Engineer: The target is a RidA family protein from Pyruvatibacter mobilis.

Target sequence: MTEVSRHNPDTLPDSARMGYTQVTTAPAGDLICMSGQVAWRRDGSPVPDSLGEQAQIAIDNVRLGLEAVGAGPANVTAMRVYVVGLTAENSAEAAGPLAGFFGGPAPCVTMIGVSSLAMPELKIEIEVMGVK

Starting minibinder: SDNVFYLVFRTFESFDELEDFLEEFAEDQGLTLDASDSQDDAFEDAEEDAEEAPGKTLSFTFVMVDADGNEEVWKATFYVDEDGKINAVSIRKQ

Computed backbone of the complex, before any changes:
């Protein structure tokens, strides 16, 4: 079983209390690369207006992608989150559905404000990398 | 103002756990979380609002005090999941 290890060295800022990990490592295994996931559903349901609802759909799609290769949240080494018009206030709305996804401390996380995503209705995109 | 904030990317099982975290966060900033009755009321009000708001984002303000007794107003914005847990908190100085 491949296991992702979390490292928070005291030579880097203390991120552990902030709920994310500075460095992840894993033994050699199958690399998981996943296209960024957005609030599109396979059944063609409309993209909701709410950032939080879009975040939930996007992380649900991440879960589905991991399941397709026999993996889950524990296999994720890094997650990048792209938010259109990121602010202090909407960052909690964006992060909230994602924080519970890992069932414990998050792996490496980067959250970035962007001006737009590929389609104008999209407010959030989630990219993960992992090892199985 | 600039858009500087701290995002706490974790689950808090209760408001008591969040309050404990904010106390430690204040100490890391060289501050102390204010212990007045009005501060206690602000936390109680936020907790009551959160109990009725699964799936929503809420905010409240709180006060930190420096070593000289000067007050700083800070804002916490948090997400309440469907189980009533707090999943992520954004914290900024006002």
């Amino acid at each position: 079983m491949t296991e992702v290890s979390r490292h928070n060295p005291d030579t880097l800022p203390d991120s552990a209390r902030m709920g994310y990990t500075q460095v992840t490592t894993a033994p050699a295994g199958d690399l998981i690369c996943m296209s960024g996931q957005v609030a599109w559903r396979r059944d063609g349901s409309p993209v909701p207006d709410s950032l939080g609802e879009q975040a939930q759909i996007a992380i649900d799609n991440v879960r589905l992608g991991l399941e397709a290769v026999g993996a889950g949240p524990a296999n994720v080494t890094a997650m990048r989150v792209y938010v259109v018009g990121l602010t202090a206030e909407n960052s909690a709305e964006a992060a909230g559905p994602l924080a519970g996804f890992f069932g414990g401390p998050a792996p490496c996380v980067t959250m970035i404000g962007v001006s737009s995503l590929a389609m104008p209705e999209l407010k959030i995109e989630i990219e993960v990398m992992g090892v199985k | 103002s600039d858009n500087v904030f701290y995002l706490v990317f974790r689950t808090f099982e209760s408001f008591d756990e969040l309050e404990d975290f904010l106390e430690e966060f204040a100490e890391d900033q060289g501050l102390t979380l204010d212990a007045s009755d009005s501060q206690d009321d602000a936390f109680e009000d936020a907790e009551e609002d959160a109990e009725e708001a699964p799936g929503k984002t809420l905010s409240f303000t709180f006060v930190m005090v420096d070593a000289d007794g000067n007050e700083e107003v800070w804002k916490a914005t948090f997400y309440v999941d469907e189980d009533g847990k707090i999943n992520a908190v954004s914290i900024r100085k006002q």

Analyst: Every structure and binding effect discussed here is a prediction, not a measurement.

Engineer: The first trial makes binder substitutions F5D, F21Y, E24F and Y79K. F5 rests against target L86, T87, A88 and S91, F21 meets target R17, E24 grazes it, and Y79 covers target G96 and P97. What happens?

Analyst: The design ranks far lower, with no reliable placement on the target. Charges replacing aromatic rings at 5 and 79 may spoil nonpolar packing, though no substitution is isolated.

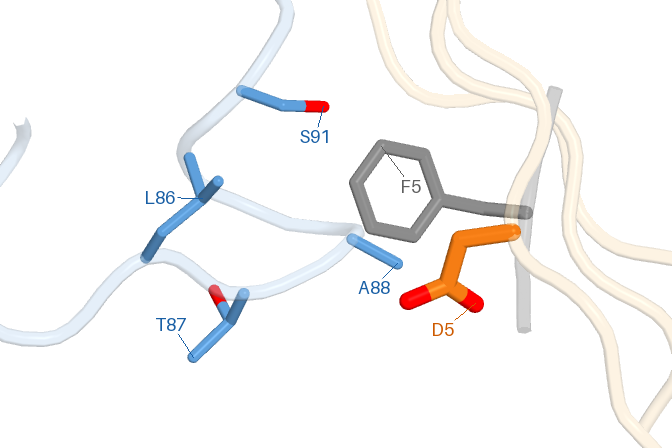
F5D beside target L86, T87, A88 and S91, with the old side chain gray, the new one orange and target residues blue. Each close-up shows one of several predicted models, with close polar atoms joined by dashes; the text counts only contacts that most of the models share.

Engineer: What about L7I, V8I, D28Y and R92G? L7 touches target S91, A95 and M111, and V8 target M18. D28 forms a salt bridge with target R17, and R92 with target E89 while touching target A88.

Analyst: The modelled interface deteriorates. I8 keeps M18, but I7 retains only S91, and both bridges vanish. Isoleucine branches nearer the backbone than leucine, which may restrict its reach.

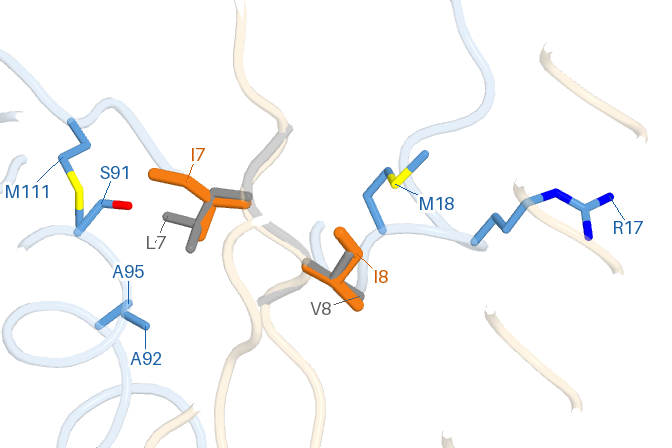
L7I and V8I near target M18, S91, A95 and M111.

Engineer: Next come F9M, A50M, N87D and K93E. F9 makes a backbone hydrogen bond with target M18 and contacts target M79, A95, L98, A99, F102, A106 and V109. N87 touches target G96; the others lack steady contacts.

Analyst: This ranks higher and becomes the running best, carrying all four forward. M9 keeps the hydrogen bond but otherwise touches only A95. D87 adds target A99, and binder F21 and F25 gain M18. Flexible methionine may let the binder settle differently, but the credit cannot be assigned.

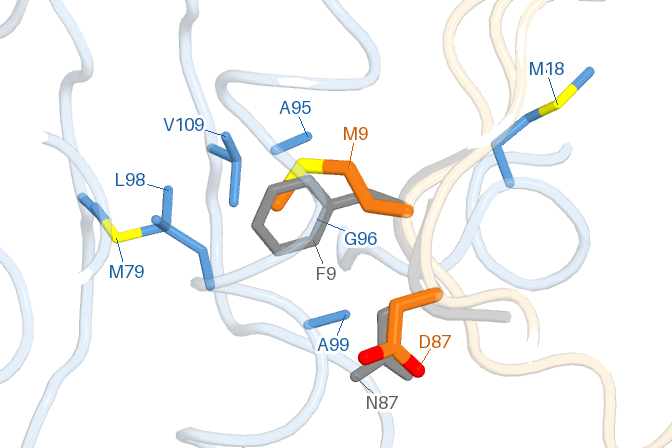
F9M and N87D among target M18, A95, G96, A99 and V109.

Engineer: And Y6H, Y79W, A88G and R92L? Y6 brushes target M18, Y79 covers target G96 and P97, binder A88 meets target A95, and R92 touches target A88.

Analyst: It ranks lower than the running best. H6 and L92 keep similar contacts and W79 adds target G52 and E93, but G88 loses A95. Glycine may loosen the strand as well as removing a snug methyl group.

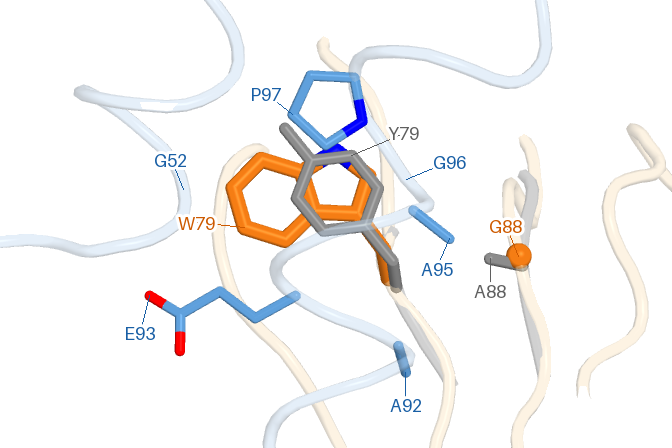
Y79W and A88G near target E93, A95, G96 and P97.

Engineer: How do F5H and R10Q fare? F5 lies along target L86, T87, A88 and S91, while R10 skims target R17, M18 and G19.

Analyst: The modelled interface deteriorates. H5 holds only A88, and Q10 remains peripheral. A smaller, more polar ring probably covers this patch less well.

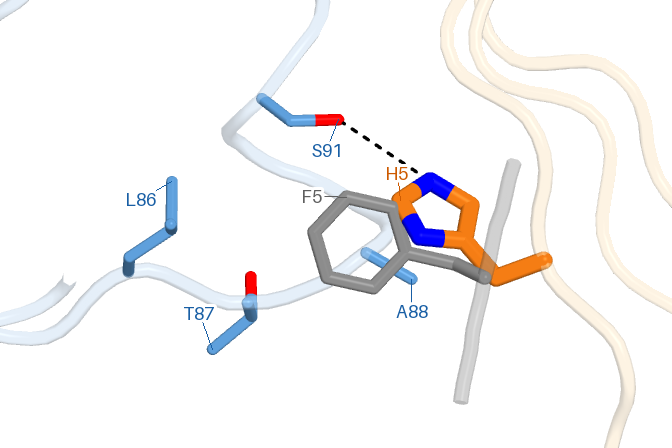
F5H beside target L86, T87, A88 and S91.

Engineer: Consider N3D, L7E, M9F and S90D. N3 has no steady partner, L7 meets target S91, A95 and M111, and M9 target M18 and A95. S90 hydrogen-bonds to target S91 and the target A88 backbone.

Analyst: The ranking falls steeply, although F9 gains contacts. E7 trades its packing for a hydrogen bond to S91, D90 loses the backbone bond, and binder F5 loses most of its patch. Burying carboxylates here is probably costly.

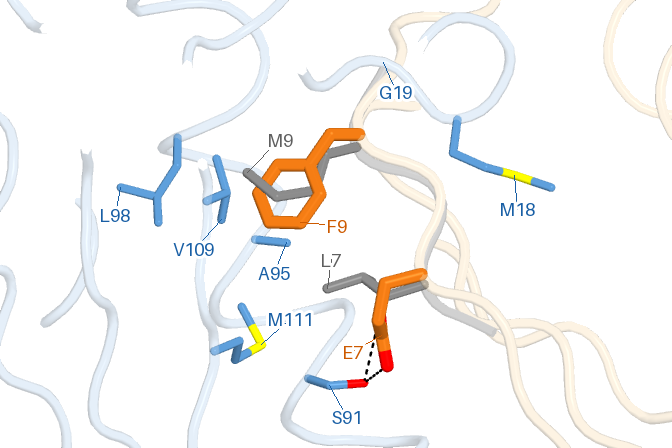
M9F and L7E among target M18, S91, A95, V109 and M111.

Engineer: What of F5L and R92Y, where F5 spans target L86, T87, A88 and S91, and R92 touches that same A88?

Analyst: The pair ranks lower. Y92 adds contact with target E89, but L5, like histidine, keeps only A88. This suggests the patch needs phenylalanine's broad face as well as its hydrophobicity.

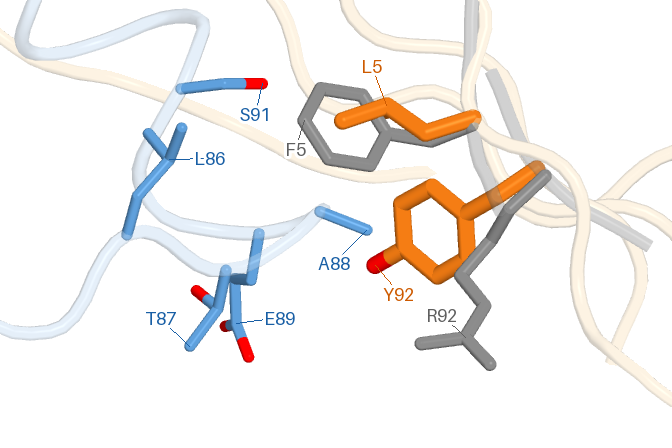
F5L and R92Y near target L86, T87, A88, E89 and S91.

Engineer: Then N3Y, F21W, T57Y and R92V? N3 has no lasting contact, F21 meets target R17 and M18, T57 target E93, and R92 target A88.

Analyst: The modelled interface deteriorates sharply. Those contacts survive and Y3 reaches target A88, but binder F5 loses target L86 and T87, and binder K75 its bridge to target E89. The added bulk may displace established contacts.

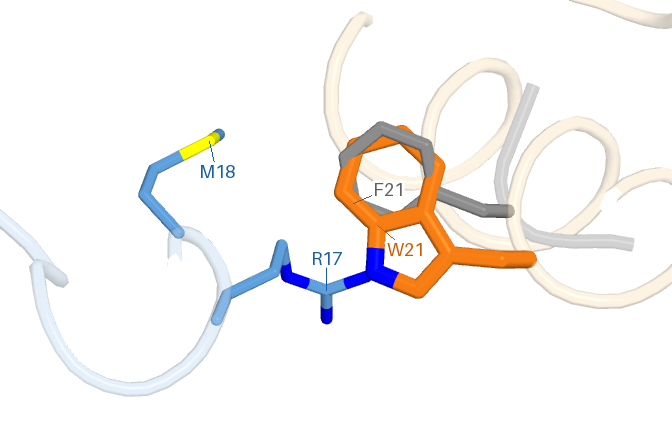
F21W beside target R17 and M18.

Engineer: This trial combines D2N, D45A, K75R and T77V. K75 bridges to target E89, which T77 also touches; D2 and D45 have no steady partners.

Analyst: The ranking is essentially unchanged, so the running best stays. R75 makes no stable contact and V77 only grazes target E89 and A92. The bridge seems dispensable in this combination.

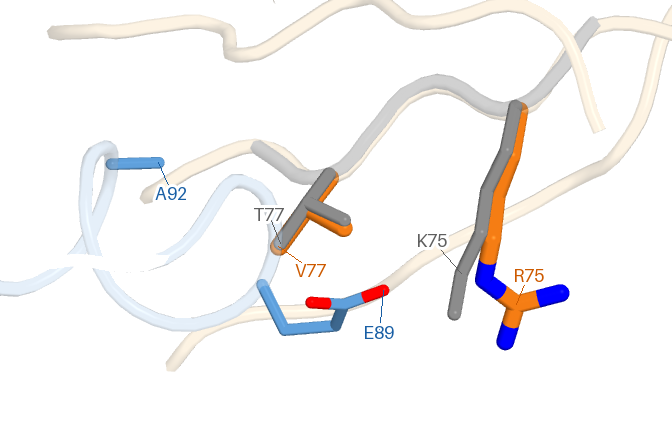
T77V and K75R near target E89 and A92.

Engineer: What follows from K75Y and F78W? K75 pairs with target E89, and F78 brushes target A92.

Analyst: This design ranks lower. Y75 has no steady contact, and W78 still only brushes A92. The previous trial tolerated losing the bridge, so lost positive charge or poorly accommodated bulk may matter more.

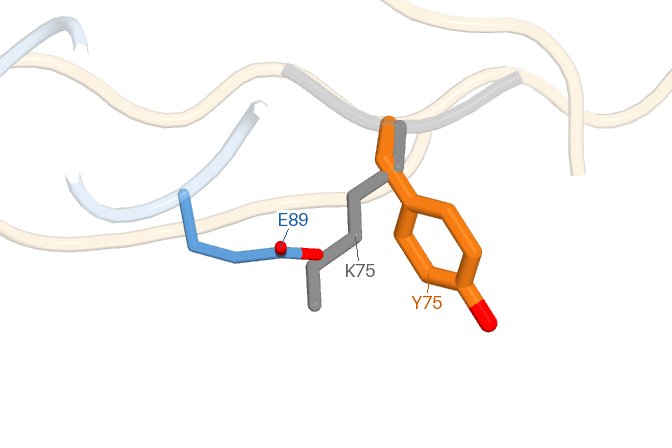
K75Y beside target E89.

Engineer: Take D87A, A88N, S90W and R92K. D87 touches target G96 and A99, and binder A88 target A95. S90 hydrogen-bonds to target A88 and S91, and R92 leans on target A88.

Analyst: The design ranks far lower, and its position on the target becomes uncertain. Enlarging the small residues at 88 and 90 plausibly crowds the target helix.

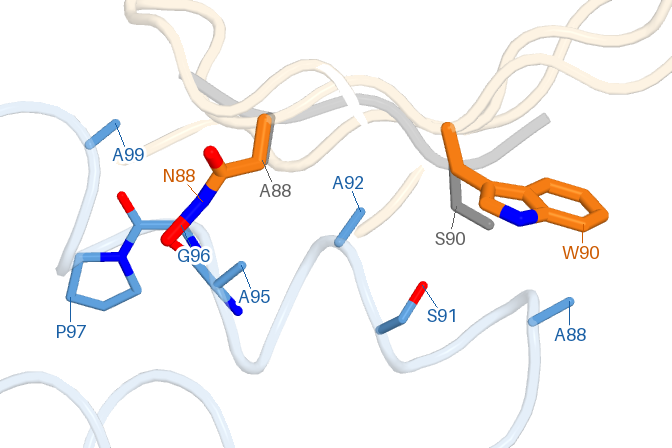
S90W and A88N facing target A88, S91, A92 and A95.

Engineer: What about K75R with F78I? K75 bridges to target E89, and F78 lightly touches target A92.

Analyst: The modelled interface improves, and both substitutions join the running best. R75 keeps the bridge this time, while I78 stays marginal. Binder Y6 gains target M18, M9 gains target V109, and R92 now bridges to E89, though F21 loses M18. Isoleucine may suit the strand, but its effect is not isolated.

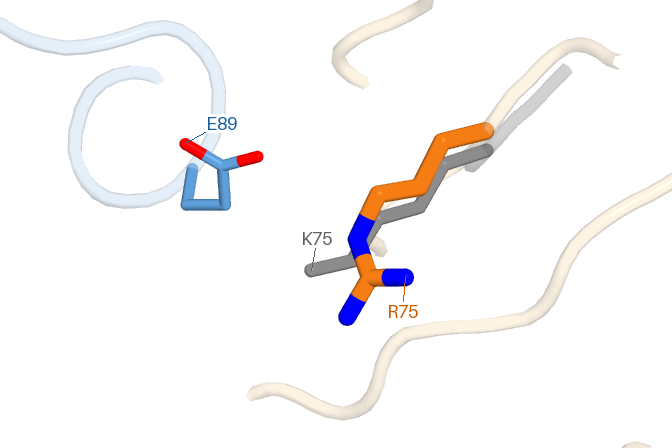
K75R beside target E89.

Engineer: And A35D with N70E, neither position having steady target contact?

Analyst: The ranking holds level, and neither is kept. Both new acidic residues stay off the interface, which probably explains the tolerance.

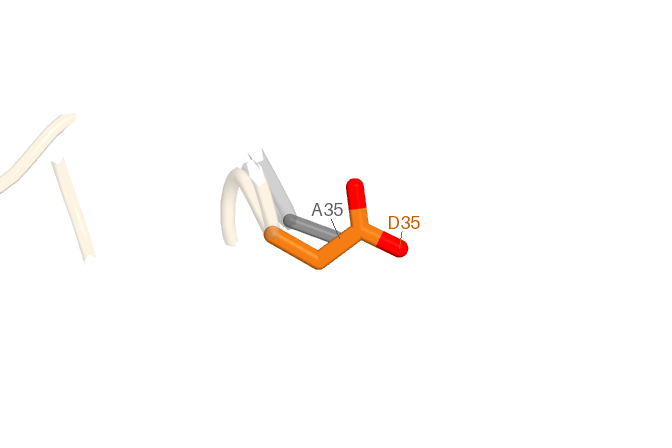
A35D, with no target residue close enough to draw.

Engineer: M64A and G84V also change residues without lasting target contacts. What results?

Analyst: There is no appreciable change. Neither replacement engages the target, and the running best stands.

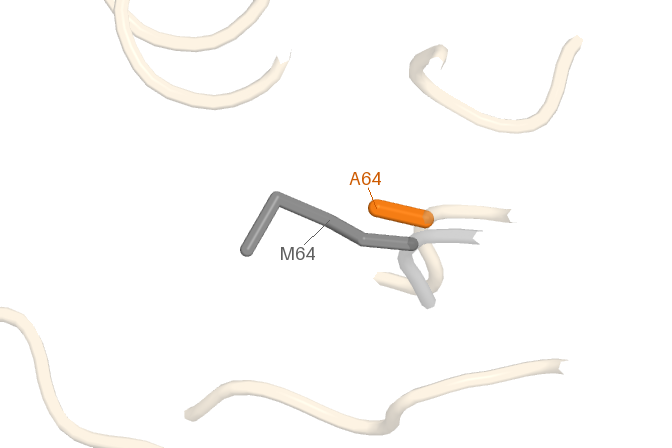
M64A, with no target residue close enough to draw.

Engineer: How about P54I and R92K? P54 has no steady partner; R92 touches target A88 and bridges to target E89.

Analyst: It ranks about the same and is not carried forward. K92 keeps A88 without the bridge, and binder R10 loses a hydrogen bond to the target R17 backbone. Neither bond appears essential.

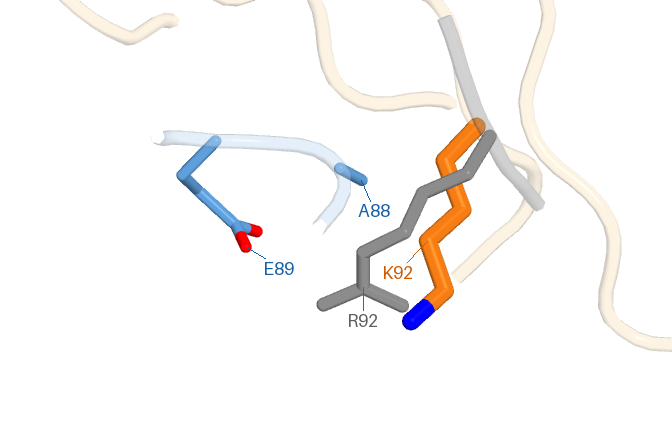
R92K near target A88 and E89.

Engineer: Now L7M, T57S, I78E and D87E. L7 meets target S91, A95 and M111, and T57 target E93. I78 skims target A92, and D87 touches target G96 and A99.

Analyst: The modelled interface deteriorates markedly. M7 loses M111, E87 loses A99, S57 only grazes the target, and binder R75 loses its bridge. E78 still skims A92, but its charge could unsettle a strand position that was hydrophobic.

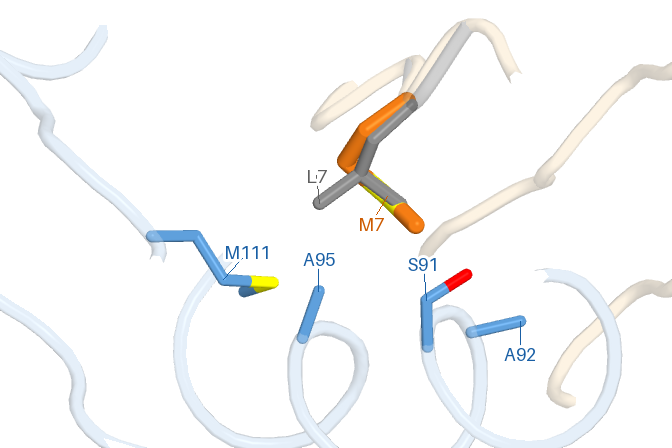
L7M near target S91, A92, A95 and M111.

Engineer: What do D45E, P54I, E72Q and R75K do? Only R75 has a steady partner, through its bridge to target E89.

Analyst: The ranking barely moves, leaving the running best in place. K75 also forms the bridge, suggesting that either positive residue serves and that F78I mattered more in the earlier pair.

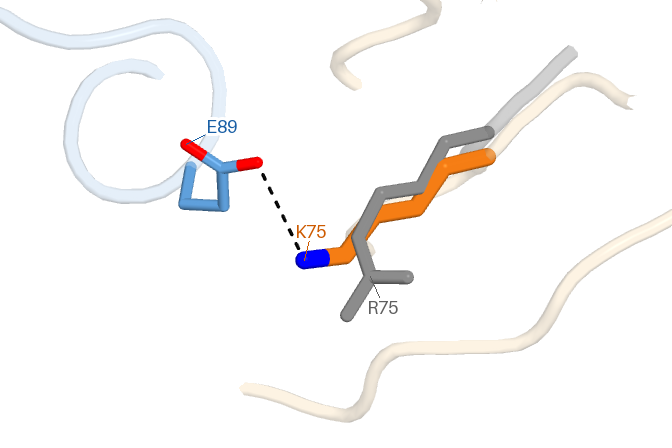
R75K beside target E89.

Engineer: Which design is best overall?

Analyst: The one carrying F9M, A50M, K75R, F78I, N87D and K93E. It ranks far higher than the start, with a confidently predicted interface.

Final sequence: SDNVFYLVMRTFESFDELEDFLEEFAEDQGLTLDASDSQDDAFEDAEEDMEEAPGKTLSFTFVMVDADGNEEVWRATIYVDEDGKIDAVSIREQ

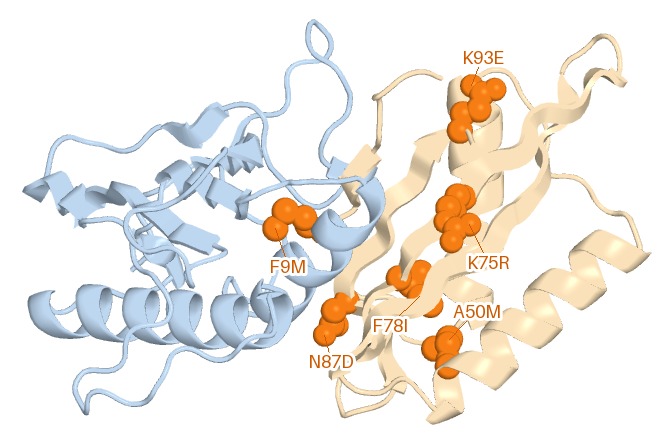
The final complex, target pale blue and binder pale orange, with side chains that differ from the start as orange spheres.

Engineer: What does this target want from a binder?

Analyst: The predictions favor nonpolar packing with charged partners around it. Binder F5 covers target L86, T87, A88 and S91, and L7 reaches target A95 and M111. M9 touches target V109 and bonds through its backbone to target M18, which binder Y6, V8, R10 and F25 surround. Binder Y79 covers target G96 and P97, with D87 alongside, while small binder residues, A88 and S90, fit against the target helix. Binder D28 pairs with target R17, and lysine or arginine at binder 75 and 92 suits target E89.

Since substitutions came in groups, the cautions are inferences. The predictions argue against replacing binder F5 or L7, adding charge at binder 78, 79 or 90, and adding bulk at binder 78, 88 or 90.